User: The target is an RNA-binding S4 domain-containing protein from an unclassified Sphingorhabdus.

Target sequence: MRIDKLLFFLRFAKSRTLAQNWAETGHIRVNGRRVEKGSLPIAIGDVITLPIGDAVVSFKLLSMPIRRGPANEVKLCYQLMA

Starting nanobody, numbered sequentially along the chain: EVQLVESGGGLVQPGGSLRLSCAASGFTRGLNGSAWFRQAPGKEREGVSGIDRSDGSTYYADSVKGRFTISSDNAKNTVYLQMNSLRPEDTAVYYCARAIVIDGDLLDEDEYAYWGKGTLVTVSS

Predicted structure:
């Protein structure tokens, strides 16, 4: 799944367009490497890092979300990292 | 894992006050959305109040405006609901809820990933 769609489905981004902009402007890291395209494919087990408000949030992808579902459904797809 | 524990519920007479607390543990950075919901016997759960830490905005259900105040203490990872001028219709189980990002209505249950088990508030003479 593309990183921009993934962030939208997981409710980390309010829109795919916002997530695409974050990726293209260098705000996102995947496995420690800066992302340059919203089209970057993400695999299960990847670690994604992004700014949320004034915090830096990291998570590991555990499964692929099938939709932008309720927060209590989609949270099962990832594990927050300290 | 995120865990939420509510406290401060109890029995209070009409016109009284209670302060509810919701302590978060585990991963708490980046939990920018907080809300209180309540469920009275025989009724659907409803939103009471919400706060978004990212911009400090707050929201209240019409039924509690002017009586209830939501606040947060980021150093303690704790969210509060100050309930004044309590009425019998405020009797309910009160639930704390938290979210990483709020992109819609602060009182929409679908925005909140993490939920406490609830604390009972009874307002009766």
């Amino acid at each position: 799944m593309r990183i921009d769609k993934l962030l939208f489905f997981l409710r980390f981004a309010k829109s795919r367009t916002l997530a695409q902009n974050w990726a293209e402007t260098g705000h996102i890291r995947v496995n420690g490497r800066r992302v340059e395209k919203g089209s970057l494919p993400i695999a299960i087990g990847d670690v994604i890092t992004l700014p949320i408000g004034d915090a830096v949030v990291s998570f590991k992808l555990l499964s692929m979300p099938i939709r932008r579902g309720p927060a209590n459904e989609v949270k099962l797809c990832y594990q927050l990292m300290a | 894992e995120v865990q939420l524990v509510e406290s401060g519920g109890g029995l209070v007479q009409p016109g009284g006050s209670l302060r509810l607390s919701c302590a978060a543990s585990g991963f708490t950075r980046g939990l920018n959305g907080s809300a209180w919901f309540r469920q009275a016997p025989g009724k659907e759960r409803e939103g009471v109040s919400g706060i978004d830490r990212s911009d400090g905005s707050t929201y209240y259900a019409d039924s509690v405006k002017g009586r209830f105040t939501i606040s947060s203490d980021n150093a303690k990872n704790t969210v509060y609901l100050q309930m004044n001028s309590l009425r019998p219709e405020d009797t309910a189980v009160y639930y704390c809820a938290r979210a990483i990002v709020i992109d819609g209505d602060l009182l929409d249950e679908d925005e909140y990933a993490y939920w406490g088990k609830g604390t009972l508030v009874t307002v009766s003479s």

Model: Every structure and binding effect here is a computer prediction, not a measurement.

User: How does V101L in the binder's CDR3 change affinity for the target?

Model: It is predicted to leave affinity about the same. V101 rests against the target's F12 and I52, while leucine keeps F12 and exchanges I52 for A13 and K14. The trade seems even, and the starting design remains the reference.

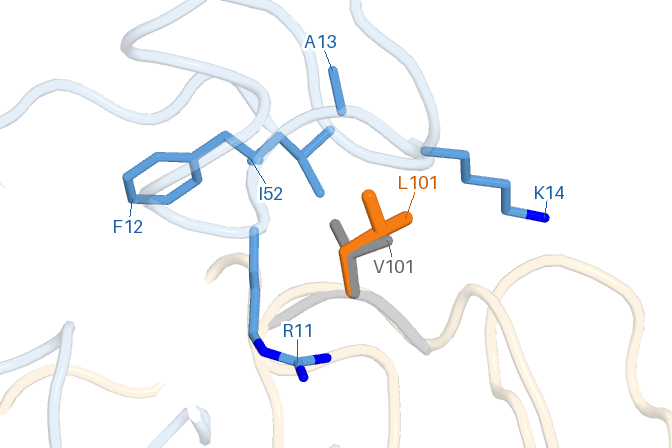
V101L is shown with the old side chain in gray, the new one in orange, and target residues R11, F12, A13, K14 and I52 in blue. Dashes in these pictures mark polar contacts in a single prediction; only those that persist from model to model count as bonds in the text.

User: Should Y114D in CDR3 be avoided?

Model: Yes, predicted binding drops. Y114 lies against the target's K75, whereas the aspartate cannot be placed reliably. Although a negative charge might seem a natural partner for lysine, a ring against its hydrocarbon stem probably serves better.

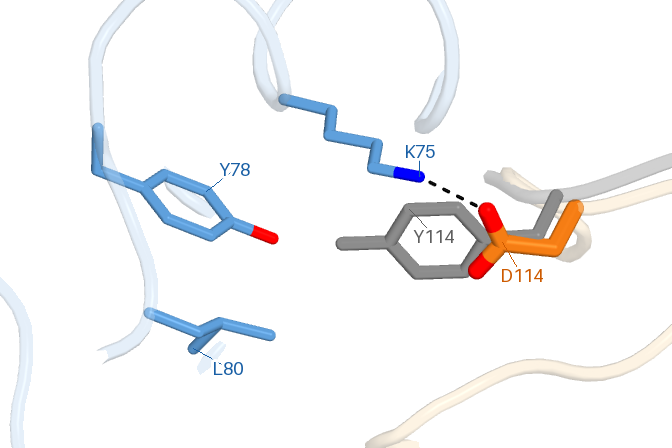
Y114D is shown with target residues K75, Y78 and L80.

User: Should I expect Y114W to boost binding?

Model: Yes, a large boost is predicted, and this design becomes the reference. Tryptophan keeps the contact with target K75 and also reaches Y78 and L80. Its broader ring plausibly covers more nonpolar surface, outweighing the contact that binder V101 loses with target F12.

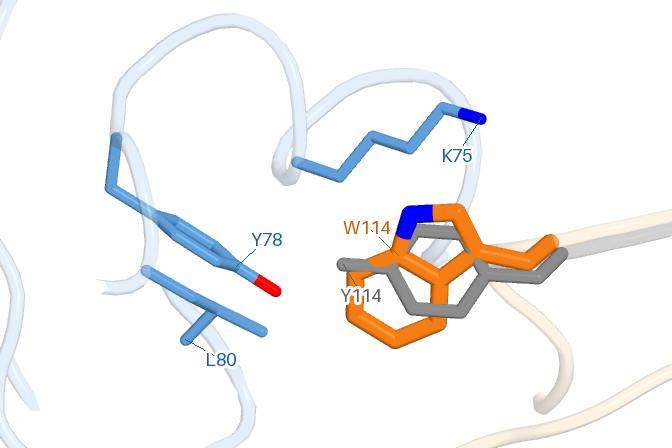
Y114W is shown with target residues K75, Y78 and L80.

User: How does A113L, next door in CDR3, change affinity?

Model: It sharply lowers predicted affinity. A113 nestles against the target's helical A71 and K75, and its backbone hydrogen-bonds to K75. Leucine has no dependable modelled position, which suggests that this spot lacks room for it.

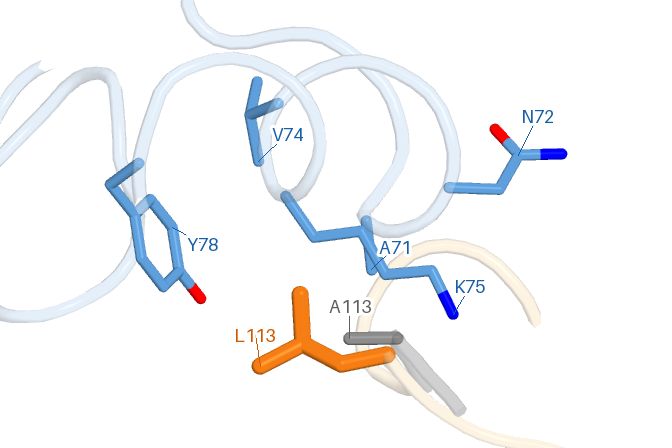
A113L is shown with target residues A71, N72, V74, K75 and Y78.

User: Should A113H be avoided?

Model: Yes, modelled binding falls steeply. Histidine retains alanine's contacts with target A71 and K75, including the backbone hydrogen bond, while binder V101 loses touch with target K14. The extra bulk may strain the loop, but the contacts hardly explain so large a decline.

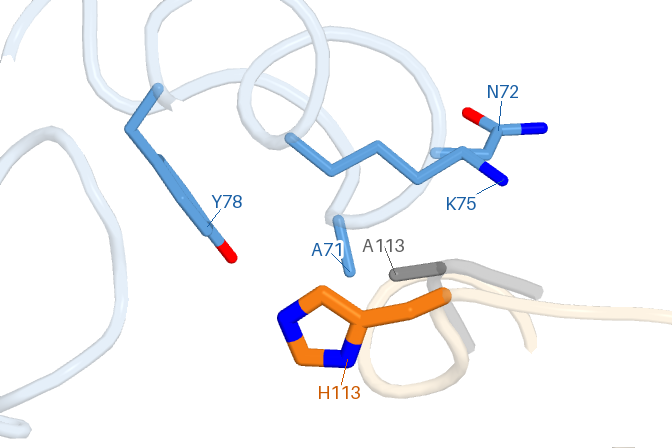
A113H is shown with target residues A71, N72, K75 and Y78.

User: Should I expect R29K in CDR1, together with A113P, to boost binding?

Model: No, expect a decline. R29 only grazes target A55, V56, V57, M81 and A82, and lysine grazes just A55 and V57. Proline preserves alanine's contacts. Elsewhere, binder V101 regains target F12, but binder I100 and W114 lose target Y78 and K75, respectively. Neither mutation can be blamed alone.

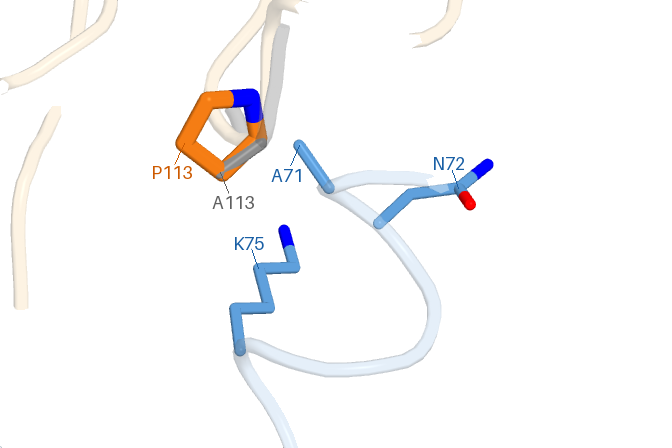
A113P is shown with target residues A71, N72 and K75.

User: How do I100G and I102L, both in CDR3, change affinity?

Model: They greatly lower computed affinity. I100 sits against target F12, I52 and Y78, whereas glycine scarcely reaches I52, which binder V101 also loses. Position 102 keeps its backbone hydrogen bond to target K14. New contacts from binder R29, L31 and N32 to target A55, L80 and D54 do not compensate. Losing the hydrophobic side chain at 100 is the likelier cause, though it is not isolated.

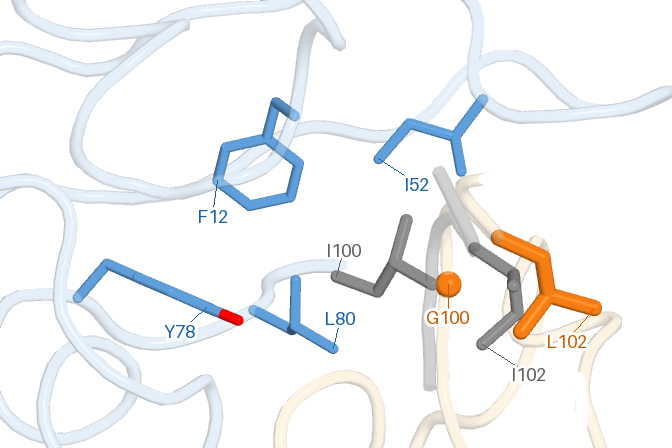
The I100G and I102L design is shown with target residues F12, I52, Y78 and L80.

User: Should V101S with W114Y be avoided?

Model: Yes, predicted binding drops a long way. Serine gives up valine's packing against target K14 and I52 and only brushes R11 and F12. Tyrosine keeps target K75 but loses Y78 and L80. This reverses the favorable Y114W mutation, so serine's share of the loss is unclear.

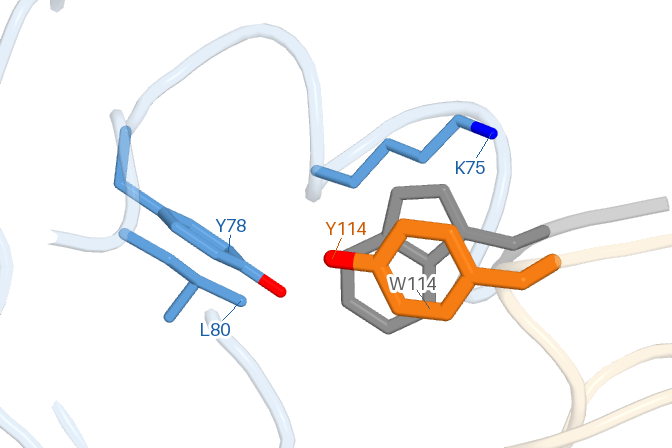
W114Y is shown with target residues K75, Y78 and L80.

User: Should I expect V101F to boost binding?

Model: No, expect a large decline. The side chain moves from target K14 and I52 to R11, F12 and A13. Leucine also leaves I52 without an evident penalty, so the bulk or rigidity of the ring is a more plausible cause than that lost contact alone.

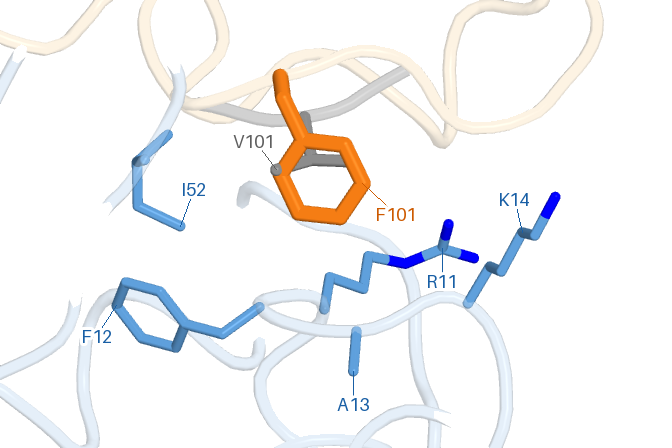
V101F is shown with target residues R11, F12, A13, K14 and I52.

User: How do F27T in CDR1 and A113S change affinity?

Model: They leave predicted affinity roughly unchanged, so neither is kept. Threonine holds on to target L80 and A82 but loses V57 and M81, while serine preserves alanine's contacts, plausibly because it is also small. Binder R29 gains a hydrogen bond to the target's M81 backbone, and binder I100 loses target Y78. These shifts may offset one another.

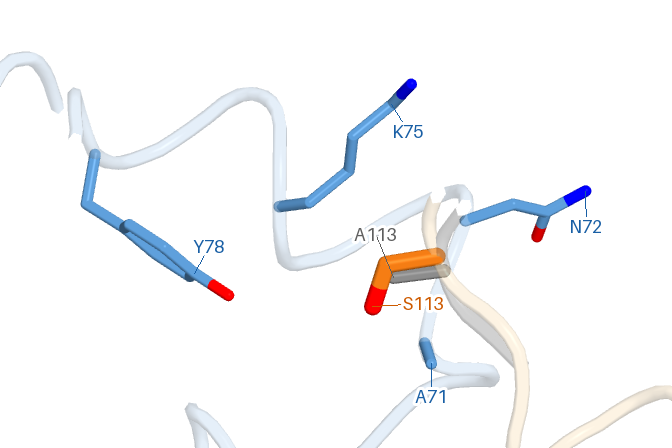
A113S is shown with target residues A71, N72, K75 and Y78.

User: Should I100L be avoided?

Model: No, it boosts predicted binding and joins Y114W in the reference. Isoleucine contacts target F12, I52 and Y78, while leucine here contacts only F12. However, binder V101 regains target F12, and binder R29 now lies against target A55 and hydrogen-bonds to the M81 backbone. Leucine's different branching may let the surrounding loops settle more favorably.

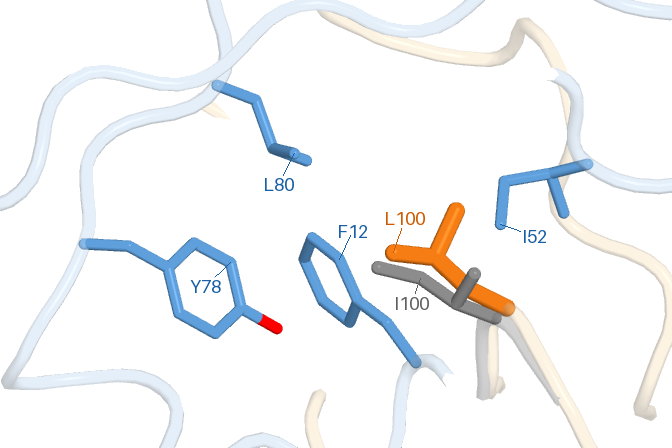
I100L is shown with target residues F12, I52, Y78 and L80.

User: Should I expect A113Q to boost binding?

Model: No, weaker binding is predicted. Glutamine keeps the packing against target A71 and K75 and the backbone hydrogen bond, so the contacts offer no explanation. Together with leucine and histidine, it suggests that larger side chains fit poorly here.

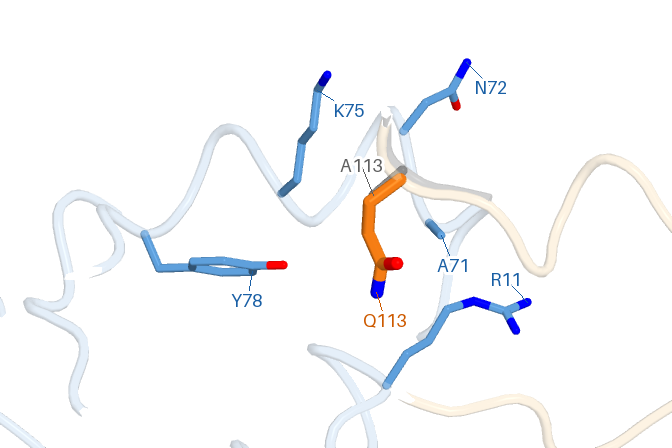
A113Q is shown with target residues R11, A71, N72, K75 and Y78.

User: How do F27Y and I102W change affinity?

Model: They lower modelled affinity. F27 meets target V57, L80 and M81, and tyrosine loses V57. At 102, both isoleucine and tryptophan only skim target K14. The added hydroxyl at 27 may suit the nonpolar patch poorly, but the two effects cannot be separated.

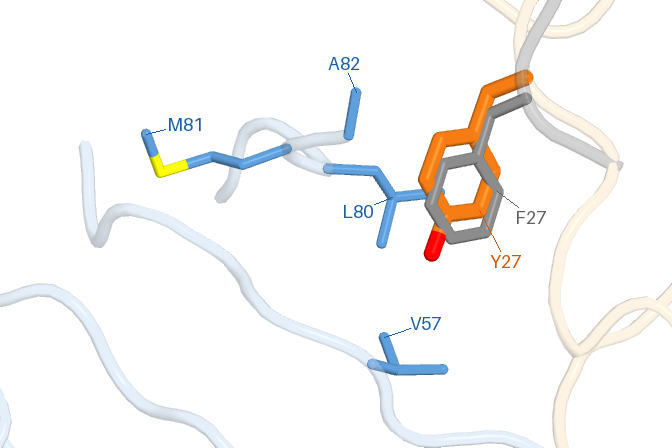
F27Y is shown with target residues V57, L80, M81 and A82.

User: Should D52R in CDR2 with E111Q in CDR3 be avoided?

Model: No, the pair improves predicted binding, and both enter the reference. Binder position 52 has no consistent target contact before or after. Q111 gives up glutamate's salt bridge to target R11 and only brushes R11 and A71, while the backbone of binder D110 gains a hydrogen bond to R11. That bond or the shift in overall charge may help, but neither mutation earns the credit alone.

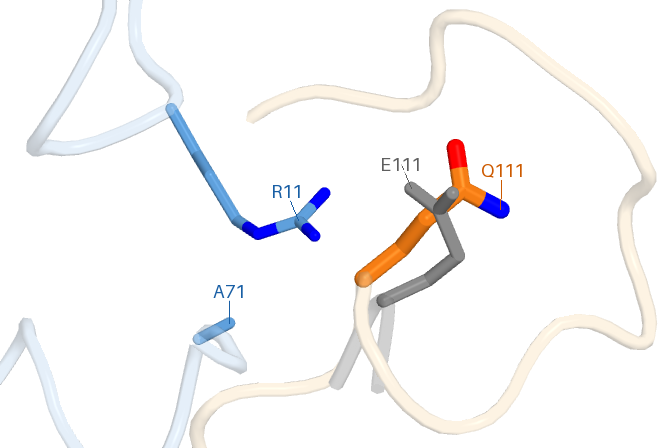
E111Q is shown with target residues R11 and A71.

User: Should I expect V101Y to boost binding?

Model: No, expect it to weaken. Valine touches target F12 and I52 in the reference, whereas tyrosine touches F12 and A13. As with phenylalanine, an aromatic ring seems to fit less well than an aliphatic side chain.

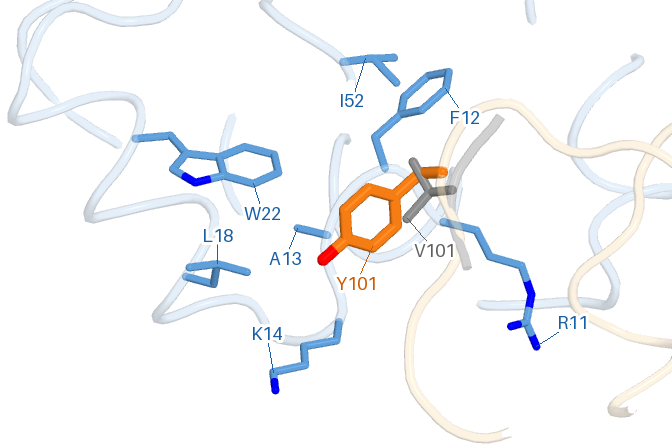
V101Y is shown with target residues including F12, A13, L18, W22 and I52.

User: How do D110L and Q111F in CDR3 change affinity?

Model: They reduce predicted affinity severely. D110 rests against target P70, and its backbone hydrogen-bonds to R11 and to the A71 backbone, while Q111 makes only glancing contact. Neither replacement can be positioned with confidence. Two hydrophobic side chains may disturb the loop shape that supports those bonds, though either could be responsible.

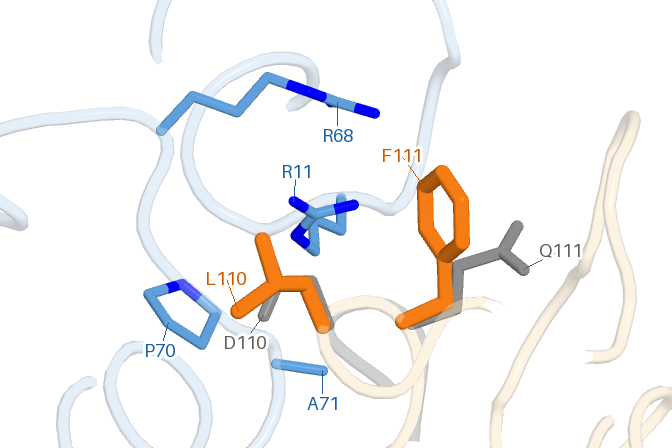
D110L and Q111F are overlaid on the earlier design's pose, with target residues R11, R68, P70 and A71.

User: Should D103E in CDR3 be avoided?

Model: Not necessarily; it is predicted to be neutral, and the reference keeps D103. The longer glutamate still lies against target K14 but loses the salt bridge to R68, suggesting that this charge pair is not essential.

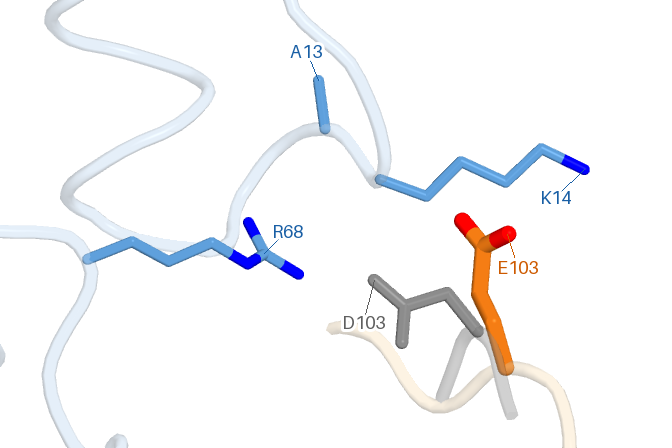
D103E is shown with target residues A13, K14 and R68.

User: Which design comes out best overall?

Model: The design carrying D52R, I100L, E111Q and Y114W does. It is predicted to bind far better than the start, and its interface is modelled with confidence.

Final sequence: EVQLVESGGGLVQPGGSLRLSCAASGFTRGLNGSAWFRQAPGKEREGVSGIRRSDGSTYYADSVKGRFTISSDNAKNTVYLQMNSLRPEDTAVYYCARALVIDGDLLDEDQYAWWGKGTLVTVSS

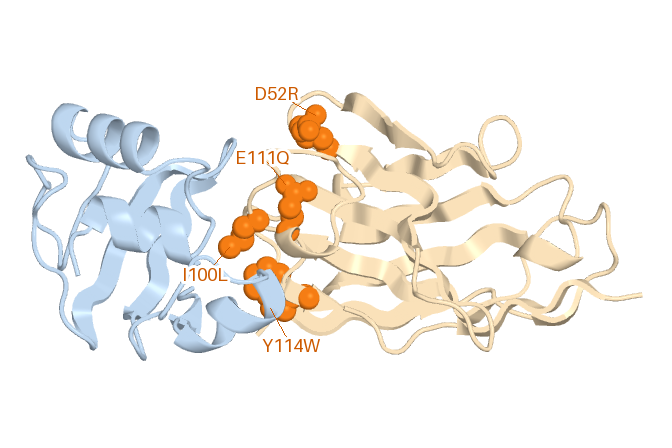
The whole final complex is shown with the target in pale blue, the binder in pale orange, and the side chains that differ from the start as orange spheres.

User: What does this target want from a binder?

Model: The predictions favor well-fitted hydrophobic contacts, mostly from CDR3. Tryptophan at binder position 114 gives the clearest gain and lies against target K75 and L80 in the final model. Target F12 and I52 suit aliphatic side chains, with leucine preferred at 100 and valine or leucine at 101. Position 113 is best kept small beside target A71 and K75, as alanine or perhaps serine.

Around this core, binder F27 covers target V57, L80 and M81, and binder R29 hydrogen-bonds to the target backbone at V56 and M81. Binder D110 uses its own backbone to bond with target R11 and A71. The salt bridges from binder positions 103 and 111 appear dispensable, and R52 with Q111 is favored as a pair.

The predictions argue against larger side chains at 113, aromatic rings at 101 and aspartate at 114. Glycine at 100 and hydrophobic replacements at 110 and 111 also look unfavorable, although that evidence comes only from paired mutations.